A binder at this site had to cover a patch of valine and phenylalanine side chains while accommodating the lysines and arginines at its edges. The target was an archaeal Gins51 C-terminal domain-containing protein. Every structure and every effect on binding here came from computation, not experiment.

The target sequence was: MSLEDLVMILTKERDLDDLQELGDSFYDNAASYIKRLEESRNEATNYREADMLSDELKNARMVLEGIFDRRRSKIIDAALNTASGIRTDVKGLTAKEKPMFDSIVTALESGRTDVLLPILEPGREPGRAQNPSKNILGETTSKEKPIENSVIQDSNVTEDLMMVKVLKDIPRFVGVDGRHYHLSGEDVVVLPKANALVLCNKNVAIPLQNQQGKG

The starting design, a 66-residue minibinder, was: SNYRRRMLRRLRRERRMFKREYEEMKRGKVESYGPEEAKLFLDIVREFHELYMRVVEREIRRVKSQ

Co-folded model of the target and the binder:
């Protein structure tokens, strides 16, 4: 590991939206690199060499902080999406970063349950555990979705809704409303009309008598 | 503007992630289902992918124009 390697990683983290796959050893390798620089600086007998190592050490610390800060922003975004029920790929997440990600998701879910849900449904019992294997990723019809769906719903897009009976298990998908669905055979669900029509046209769902088809 | 940049980053990431999942689901569906069901579900997933991509692209344009 070199300073040039770290600068390249920082550049990719800044330029690309996804968490880069640094590997689970990255942070241990970075710690070892910093330790070697400190030891080499402390053992230098030439003032110019000691100054060059001090500059490299300063730059390496700044770049590593930048890498972590950029990754932290992406991890927060991924946690926000996950808590909102949006499908999220965290392939680049390292083992050292996973506890942070999990804690943020938990905090966001608790915030929705404790703050928002009582406002939206004043008679509901709080704290019911949500089964993530339902037809909606991490949601059930007895619970508000944990997302504000701000990315999609802020578009002023008005979806007509359609009630259907699902005939077959349907692979997970994202509806035009930005919500995640995992539908099983025999489910009765309310979907955005666009998604419902696709299922009905493919004969994997049948429309139920729904008089509300306008937005 | 931090909010706008964060939202665009989130939208673009979701677009890429959904495209990746679509390609993975295509491989998994062929392996997990019979040939007729695999074709049916791939057609459904493709149509949903196109619908959602249109919504995401519209939202990206809206945010850019603010």
């Amino acid at each position: 590991m070199s300073l040039e390697d770290l600068v390249m990683i920082l550049t990719k983290e800044r330029d690309l939206d996804d968490l880069q796959e640094l590997g689970d050893s990255f942070y241990d390798n970075a710690a070892s690199y910093i330790k070697r620089l400190e030891e080499s600086r402390n053992e230098a007998t030439n003032y110019r060499e000691a100054d060059m190592l001090s500059d490299e050490l300063k730059n390496a610390r700044m770049v590593l902080e930048g890498i972590f800060d950029r990754r932290r922003s992406k991890i927060i975004d991924a946690a926000l999406n996950t808590a909102s029920g949006i499908r999220t790929d965290v392939k680049g997440l390292t083992a050292k970063e996973k506890p942070m990600f999990d804690s943020i998701v938990t905090a966001l879910e608790s915030g929705r349950t404790d703050v928002l849900l009582p406002i939206l449904e004043p008679g509901r019992e709080p704290g019911r555990a949500q089964n993530p294997s339902k037809n909606i990723l991490g949601e059930t019809t007895s619970k508000e979705k944990p997302i504000e769906n701000s990315v999609i719903q802020d578009s002023n897009v008005t979806e007509d809704l359609m009630m259907v009976k699902v005939l077959k298990d349907i692979p997970r998908f994202v509806g035009v409303d930005g919500r995640h669905y995992h539908l099983s055979g025999e489910d009765v669900v309310v979907l955005p009309k666009a998604n419902a029509l696709v299922l009905c046209n493919k004969n994997v769902a049948i429309p139920l008598q729904n008089q509300q088809g306008k937005g | 503007s931090n909010y706008r940049r964060r939202m665009l980053r989130r939208l673009r990431r979701e677009r890429r992630m959904f495209k990746r999942e679509y390609e993975e689901m295509k491989r998994g569906k062929v392996e997990s289902y019979g040939p007729e069901e695999a074709k049916l579900f791939l057609d459904i997933v493709r149509e949903f992918h196109e619908l959602y991509m249109r919504v995401v692209e519209r939202e990206i344009r809206r945010v850019k124009s603010q």

The binder's second helix laid I44, F48, L51 and Y52 against the nonpolar patch, while its first helix added F18 and a salt bridge from E21. Each mutant was made from, and compared with, the best design so far, which I'll call the parent sequence.

R13N+E59T was predicted to leave binding about the same. On the first helix, R13 had only grazed target D18 and N81, and asparagine found no lasting partner. On the second, threonine traded glutamate's contact with target S155 for a brush with V151.

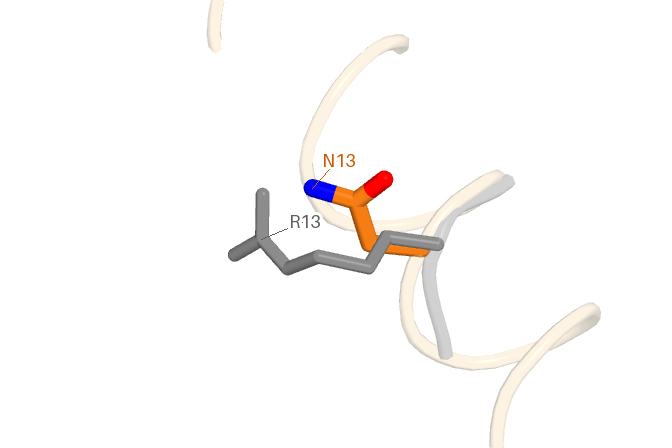
R13N is shown with the old side chain gray and the new one orange; target residues, blue in other close-ups, are too distant to appear. Here and below, any dashes link polar atoms that lie close in one sampled model; the text goes by what most predictions agree on, which may be fewer bonds.

E21D+L40V also made little difference to predicted binding. The shorter aspartate lost the salt bridge to target R87, and valine only skimmed target K202, where leucine had rested. The binder shifted, however, and its D43 paired with that lysine, perhaps offsetting the losses.

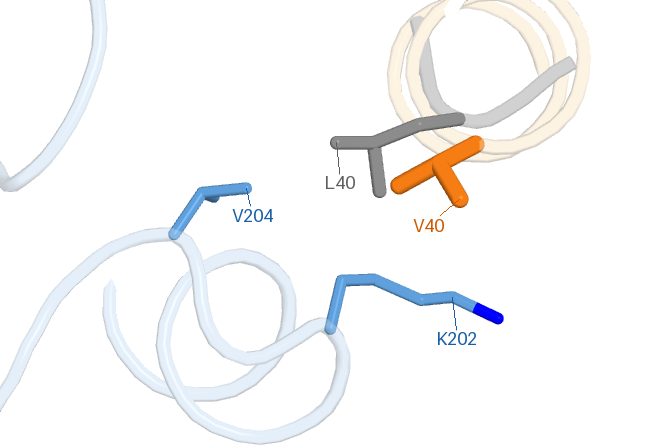
L40V is shown with target K202 and V204.

With F18Y+R20K, predicted binding held steady. Tyrosine lay against target V174 as phenylalanine had, suggesting room for the added hydroxyl, and neither residue at binder position 20 engaged the target.

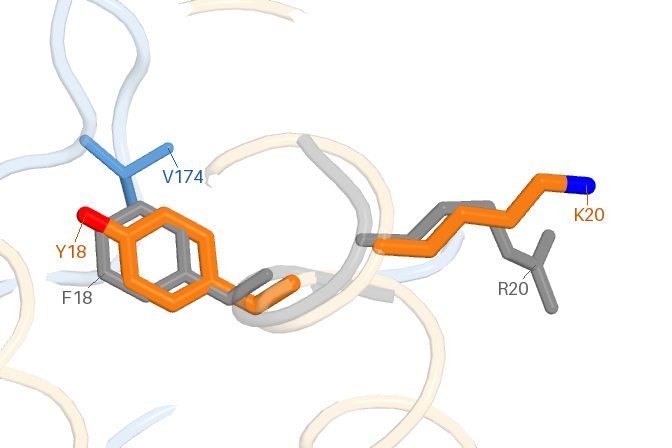
F18Y+R20K is shown with target V174.

R16K+E59A was predicted to bind about as well as the parent sequence. Binder position 16 had no regular partner before or after. Alanine gave up target S155 and just reached I152, so the glutamate seemed dispensable.

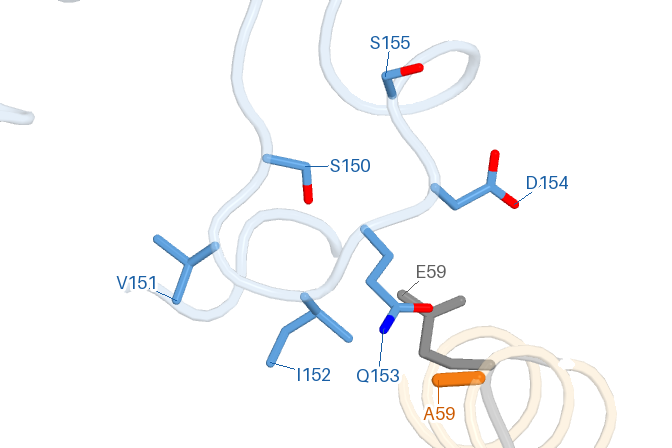
E59A appears beside target S150 through S155.

M17T+E21L was predicted to bind worse. Binder M17 had made no lasting contact, and leucine could not replace the charge pairing of E21 with target R87. Since aspartate had lost that bridge without evident cost, a nonpolar group in polar surroundings may have been the trouble. The mutant could not be placed reliably, so this remained a guess.

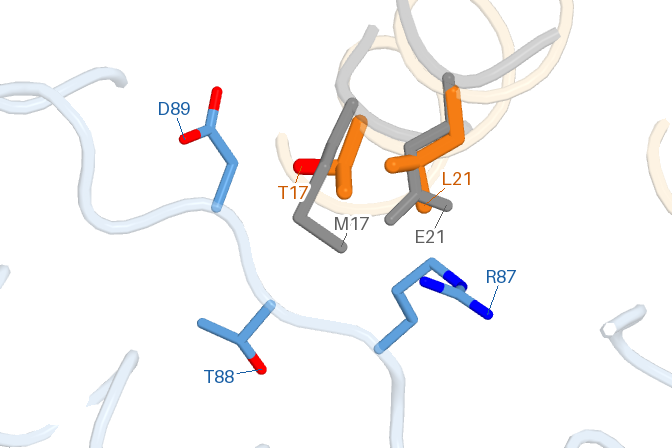
M17T+E21L is laid onto the parent's pose near target R87, T88 and D89.

M17V+I44A was predicted to diminish binding sharply. Binder I44 had leaned on target K202 and V204, and alanine would offer much less hydrocarbon to cover them. That was a plausible cause, although the new pose was uncertain and the edits were not separated.

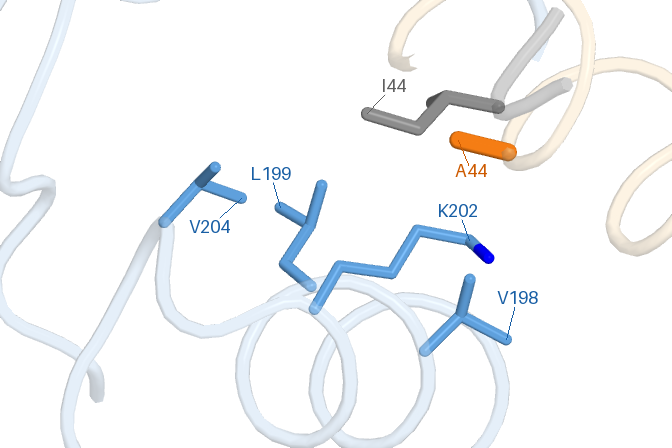
I44A is shown with target V198, L199, K202 and V204.

For M17Y+E59I, predicted binding was essentially unchanged. Tyrosine, like methionine, formed no steady contact. Isoleucine settled against target V151, I152 and S155, but the binder moved and its V55 left target I152, possibly cancelling any gain.

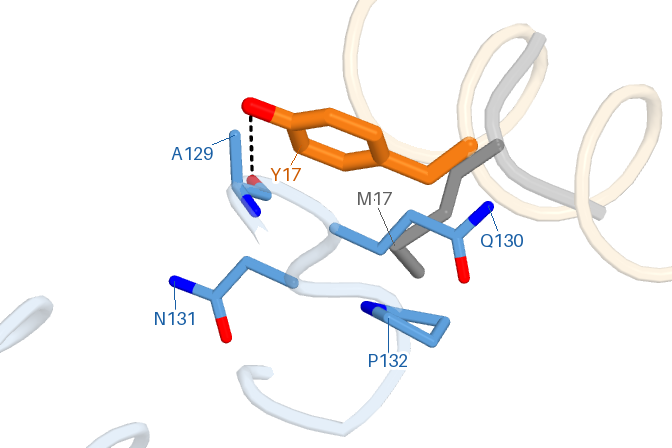
M17Y appears near target A129 through P132.

M17Y+E59Y was predicted to destabilize the complex. It differed from the previous mutant only at binder position 59, which implicated that tyrosine. The ring may have been too bulky where glutamate had met target S155, but there was no dependable pose to confirm this.

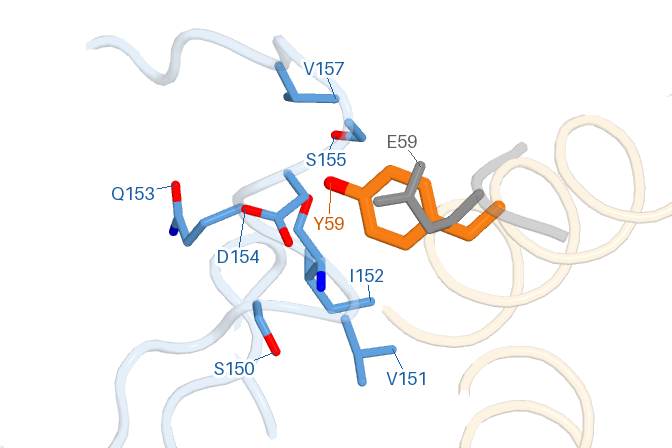
E59Y is laid onto the parent's pose beside target S150 through S155 and V157.

Y52L+E59D was predicted to bind far better, and it became the parent sequence. Leucine kept tyrosine's contacts with target V174 and V176 while releasing I152 and G178. The binder shifted, and its D59 lay against target I86 and R87, hydrogen bonding to the R87 backbone. A smaller hydrophobe and a shorter acid may have let the helix seat more comfortably, though neither edit could be credited alone.

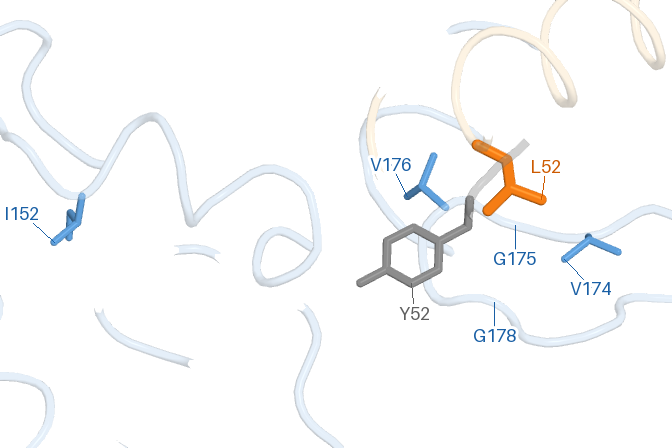
Y52L is shown with target I152, V174, G175, V176 and G178.

E21V+F48L was predicted to bind far worse than this new parent. Binder E21 had by now been hydrogen bonding to target H180, whereas valine merely brushed target R172. Leucine retained target F173, N195 and V198 but lost L199, which phenylalanine had reached. Either the missing polar bond or the incomplete packing could have mattered.

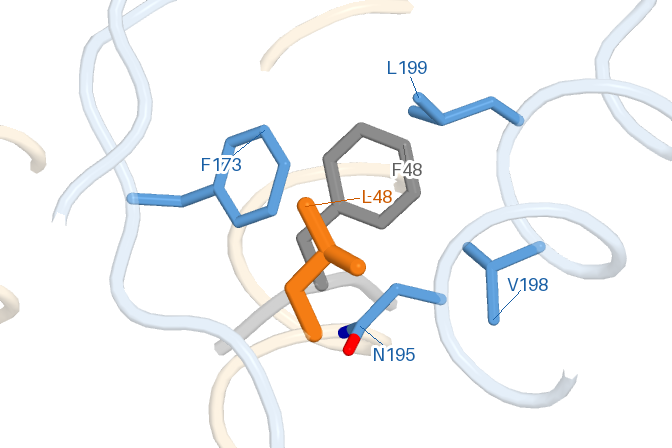
F48L appears among target F173, N195, V198 and L199.

R6E+R62Y was predicted to diminish binding. Binder R6 had touched target D17, and binder R62 had rested on target G85 and I86, donating a hydrogen bond to the G85 backbone. Neither replacement held a contact in the shifted pose. Glutamate probably suited an acidic neighbour poorly, and tyrosine lacked arginine's flexible reach.

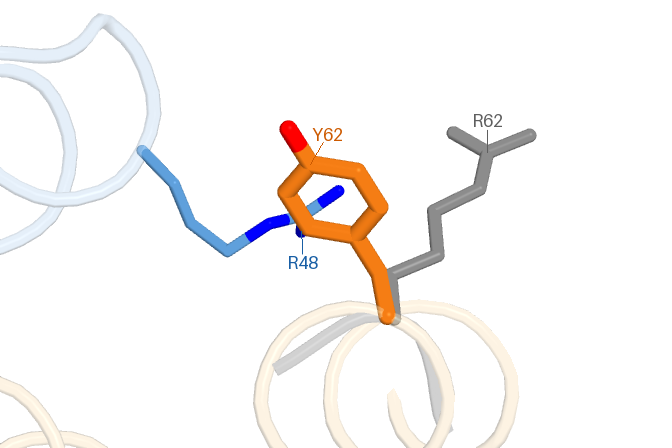
R62Y is shown with target R48.

Y33H+I44N was predicted to destabilize the complex severely. In the binder's loop, Y33 had covered target P171, while binder I44 had met target L199, K202 and V204. The mutant was modelled in a different pose, with histidine against target Y47 and hydrogen bonded to target D51, and asparagine scarcely reaching target M52. As with I44A, removing hydrophobic bulk may have loosened an anchor.

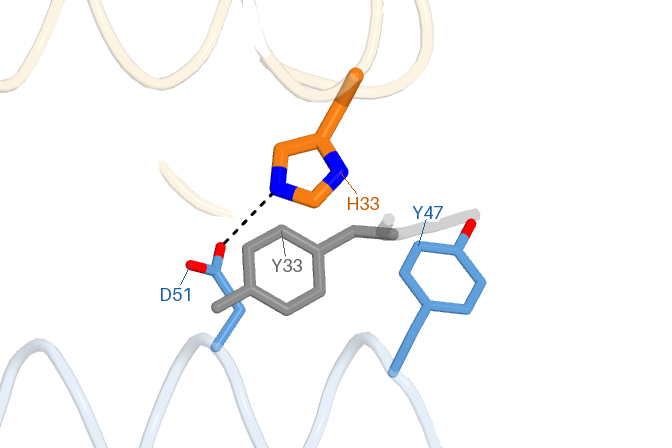
Y33H appears beside target Y47 and D51.

The mutant M7Y+F41Y was predicted to bind worse. Both rings at binder position 41 sat on target P171. Binder M7 had lightly touched target N81 and R87, whereas Y7 hydrogen bonded to target N46 and lay against target R48, E49 and M52 in a shifted pose. These contacts did not explain the decline.

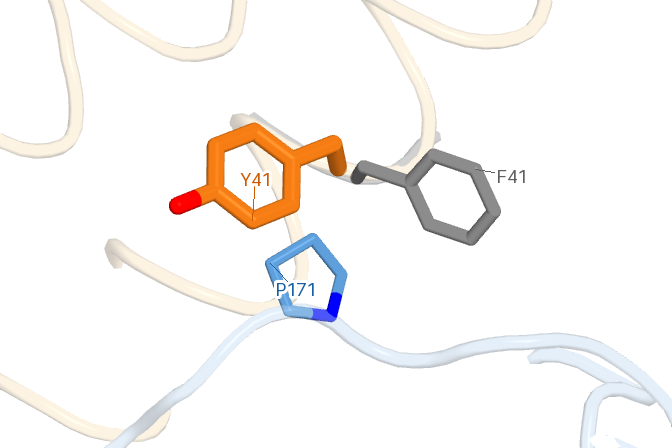
F41Y is shown with target P171.

G28E+F48M was predicted to boost binding, and both edits were carried forward. Where glycine on the first helix had offered no contact, glutamate formed a salt bridge with target R172. Methionine kept target F173, N195, V198 and L199, the last of which leucine had missed. Elsewhere, binder K29 gained a hydrogen bond to the target R172 backbone. The new charge pair and a long, adaptable hydrophobe could each have helped.

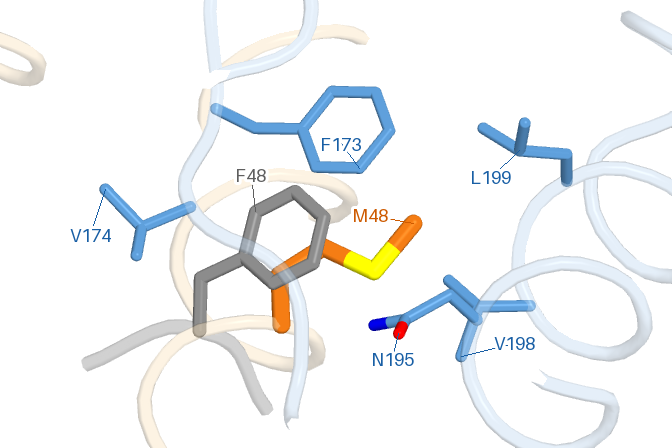
F48M appears among target F173, V174, N195, V198 and L199.

With L52K+R62L, binding was predicted to diminish greatly. Lysine hydrogen bonded to the backbone of target V176 but lost leucine's contact with V174, and bringing a charge onto those valines was probably costly. Binder R62 had been salt bridged to target D154, a pairing that leucine exchanged for contact with target I152.

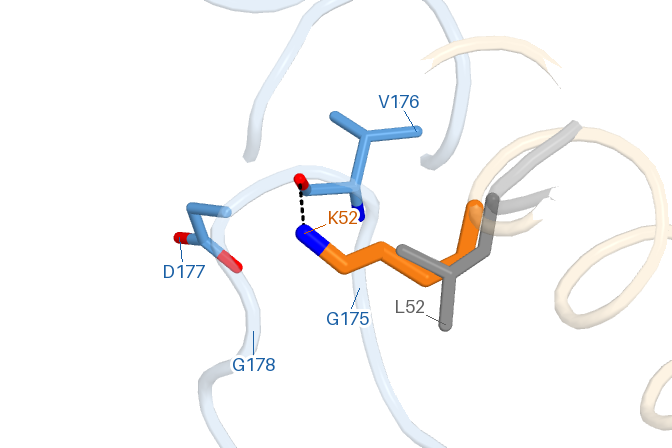
L52K is shown with target G175 through G178.

E47D+L51F was predicted neither to stabilize nor to destabilize the complex appreciably, and it was not kept. Aspartate preserved the contact with target V198 and the bridge to K202. Phenylalanine extended leucine's coverage of target A194 to V176 and V198, but binder R46 came near target K202, and their repulsion may have offset the extra packing.

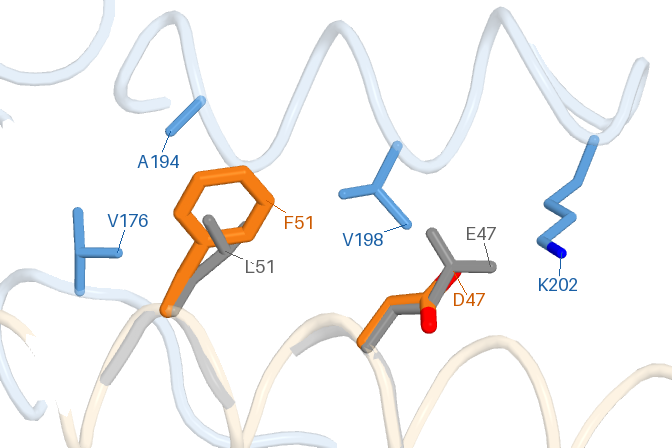
E47D+L51F appears with target V176, A194, V198 and K202.

M25I+K29I was predicted to stabilize the complex, and it replaced the parent sequence. On the first helix, M25 had spanned target R172, F173 and V174, while I25 touched only R172. Binder I29 stayed on target P171 but lacked lysine's hydrogen bond to the target backbone. Isoleucine may have been a better match for the nonpolar proline ring, though the contacts alone did not account for the gain.

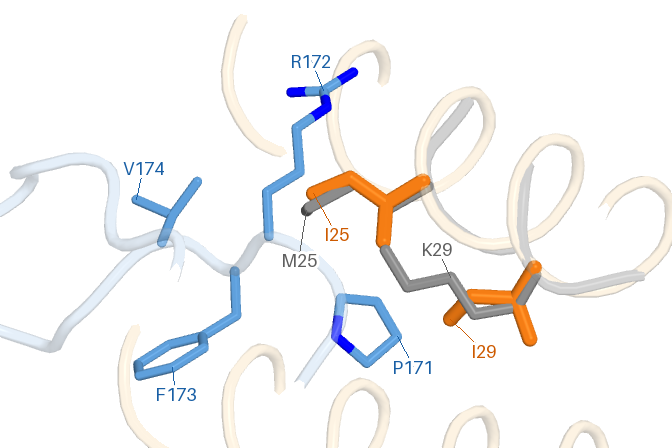
M25I+K29I is shown with target P171 through V174.

That mutant was the best overall. It carried M25I+G28E+K29I+F48M+Y52L+E59D, had a confidently modelled interface, and was predicted to bind far better than the starting design.

Its sequence was: SNYRRRMLRRLRRERRMFKREYEEIKREIVESYGPEEAKLFLDIVREMHELLMRVVERDIRRVKSQ

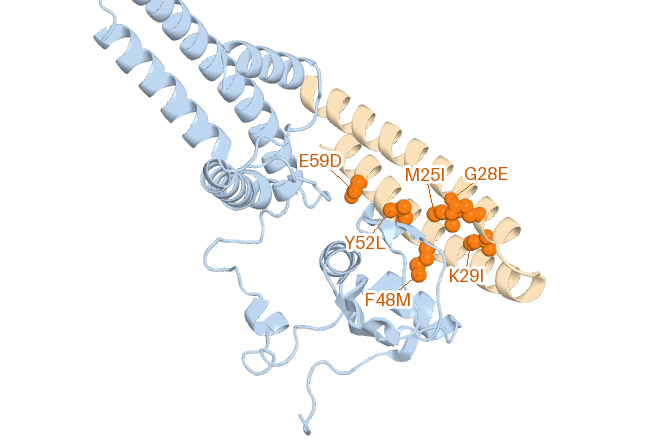
The whole final complex is shown with the target pale blue, the binder pale orange, and side chains that differ from the start as orange spheres.

So what did this target want from a binder? Because edits came in pairs, most preferences at single positions were inferences. The predictions favored a hydrophobic face on the binder's second helix: isoleucine at 44 against target K202 and V204, a side chain at 48 long enough to reach target L199, and leucine at 52 over target V174 and V176. Alongside these, binder F18 covered target V174, and binder I29, Y33 and F41 gathered around target P171.

At the rim, the favored design answered positive charge with acids, placing binder E24 and E28 at target R172, binder E37 at target K168, and binder D43 and E47 at target K202. It also kept an acid at binder position 21, a short aspartate at 59, and arginines at 6 and 62. The predictions disfavored mutants that made binder position 44 small or polar, put a charge at 52, made 21 nonpolar, replaced those arginines, or brought tyrosine to 7 or 59.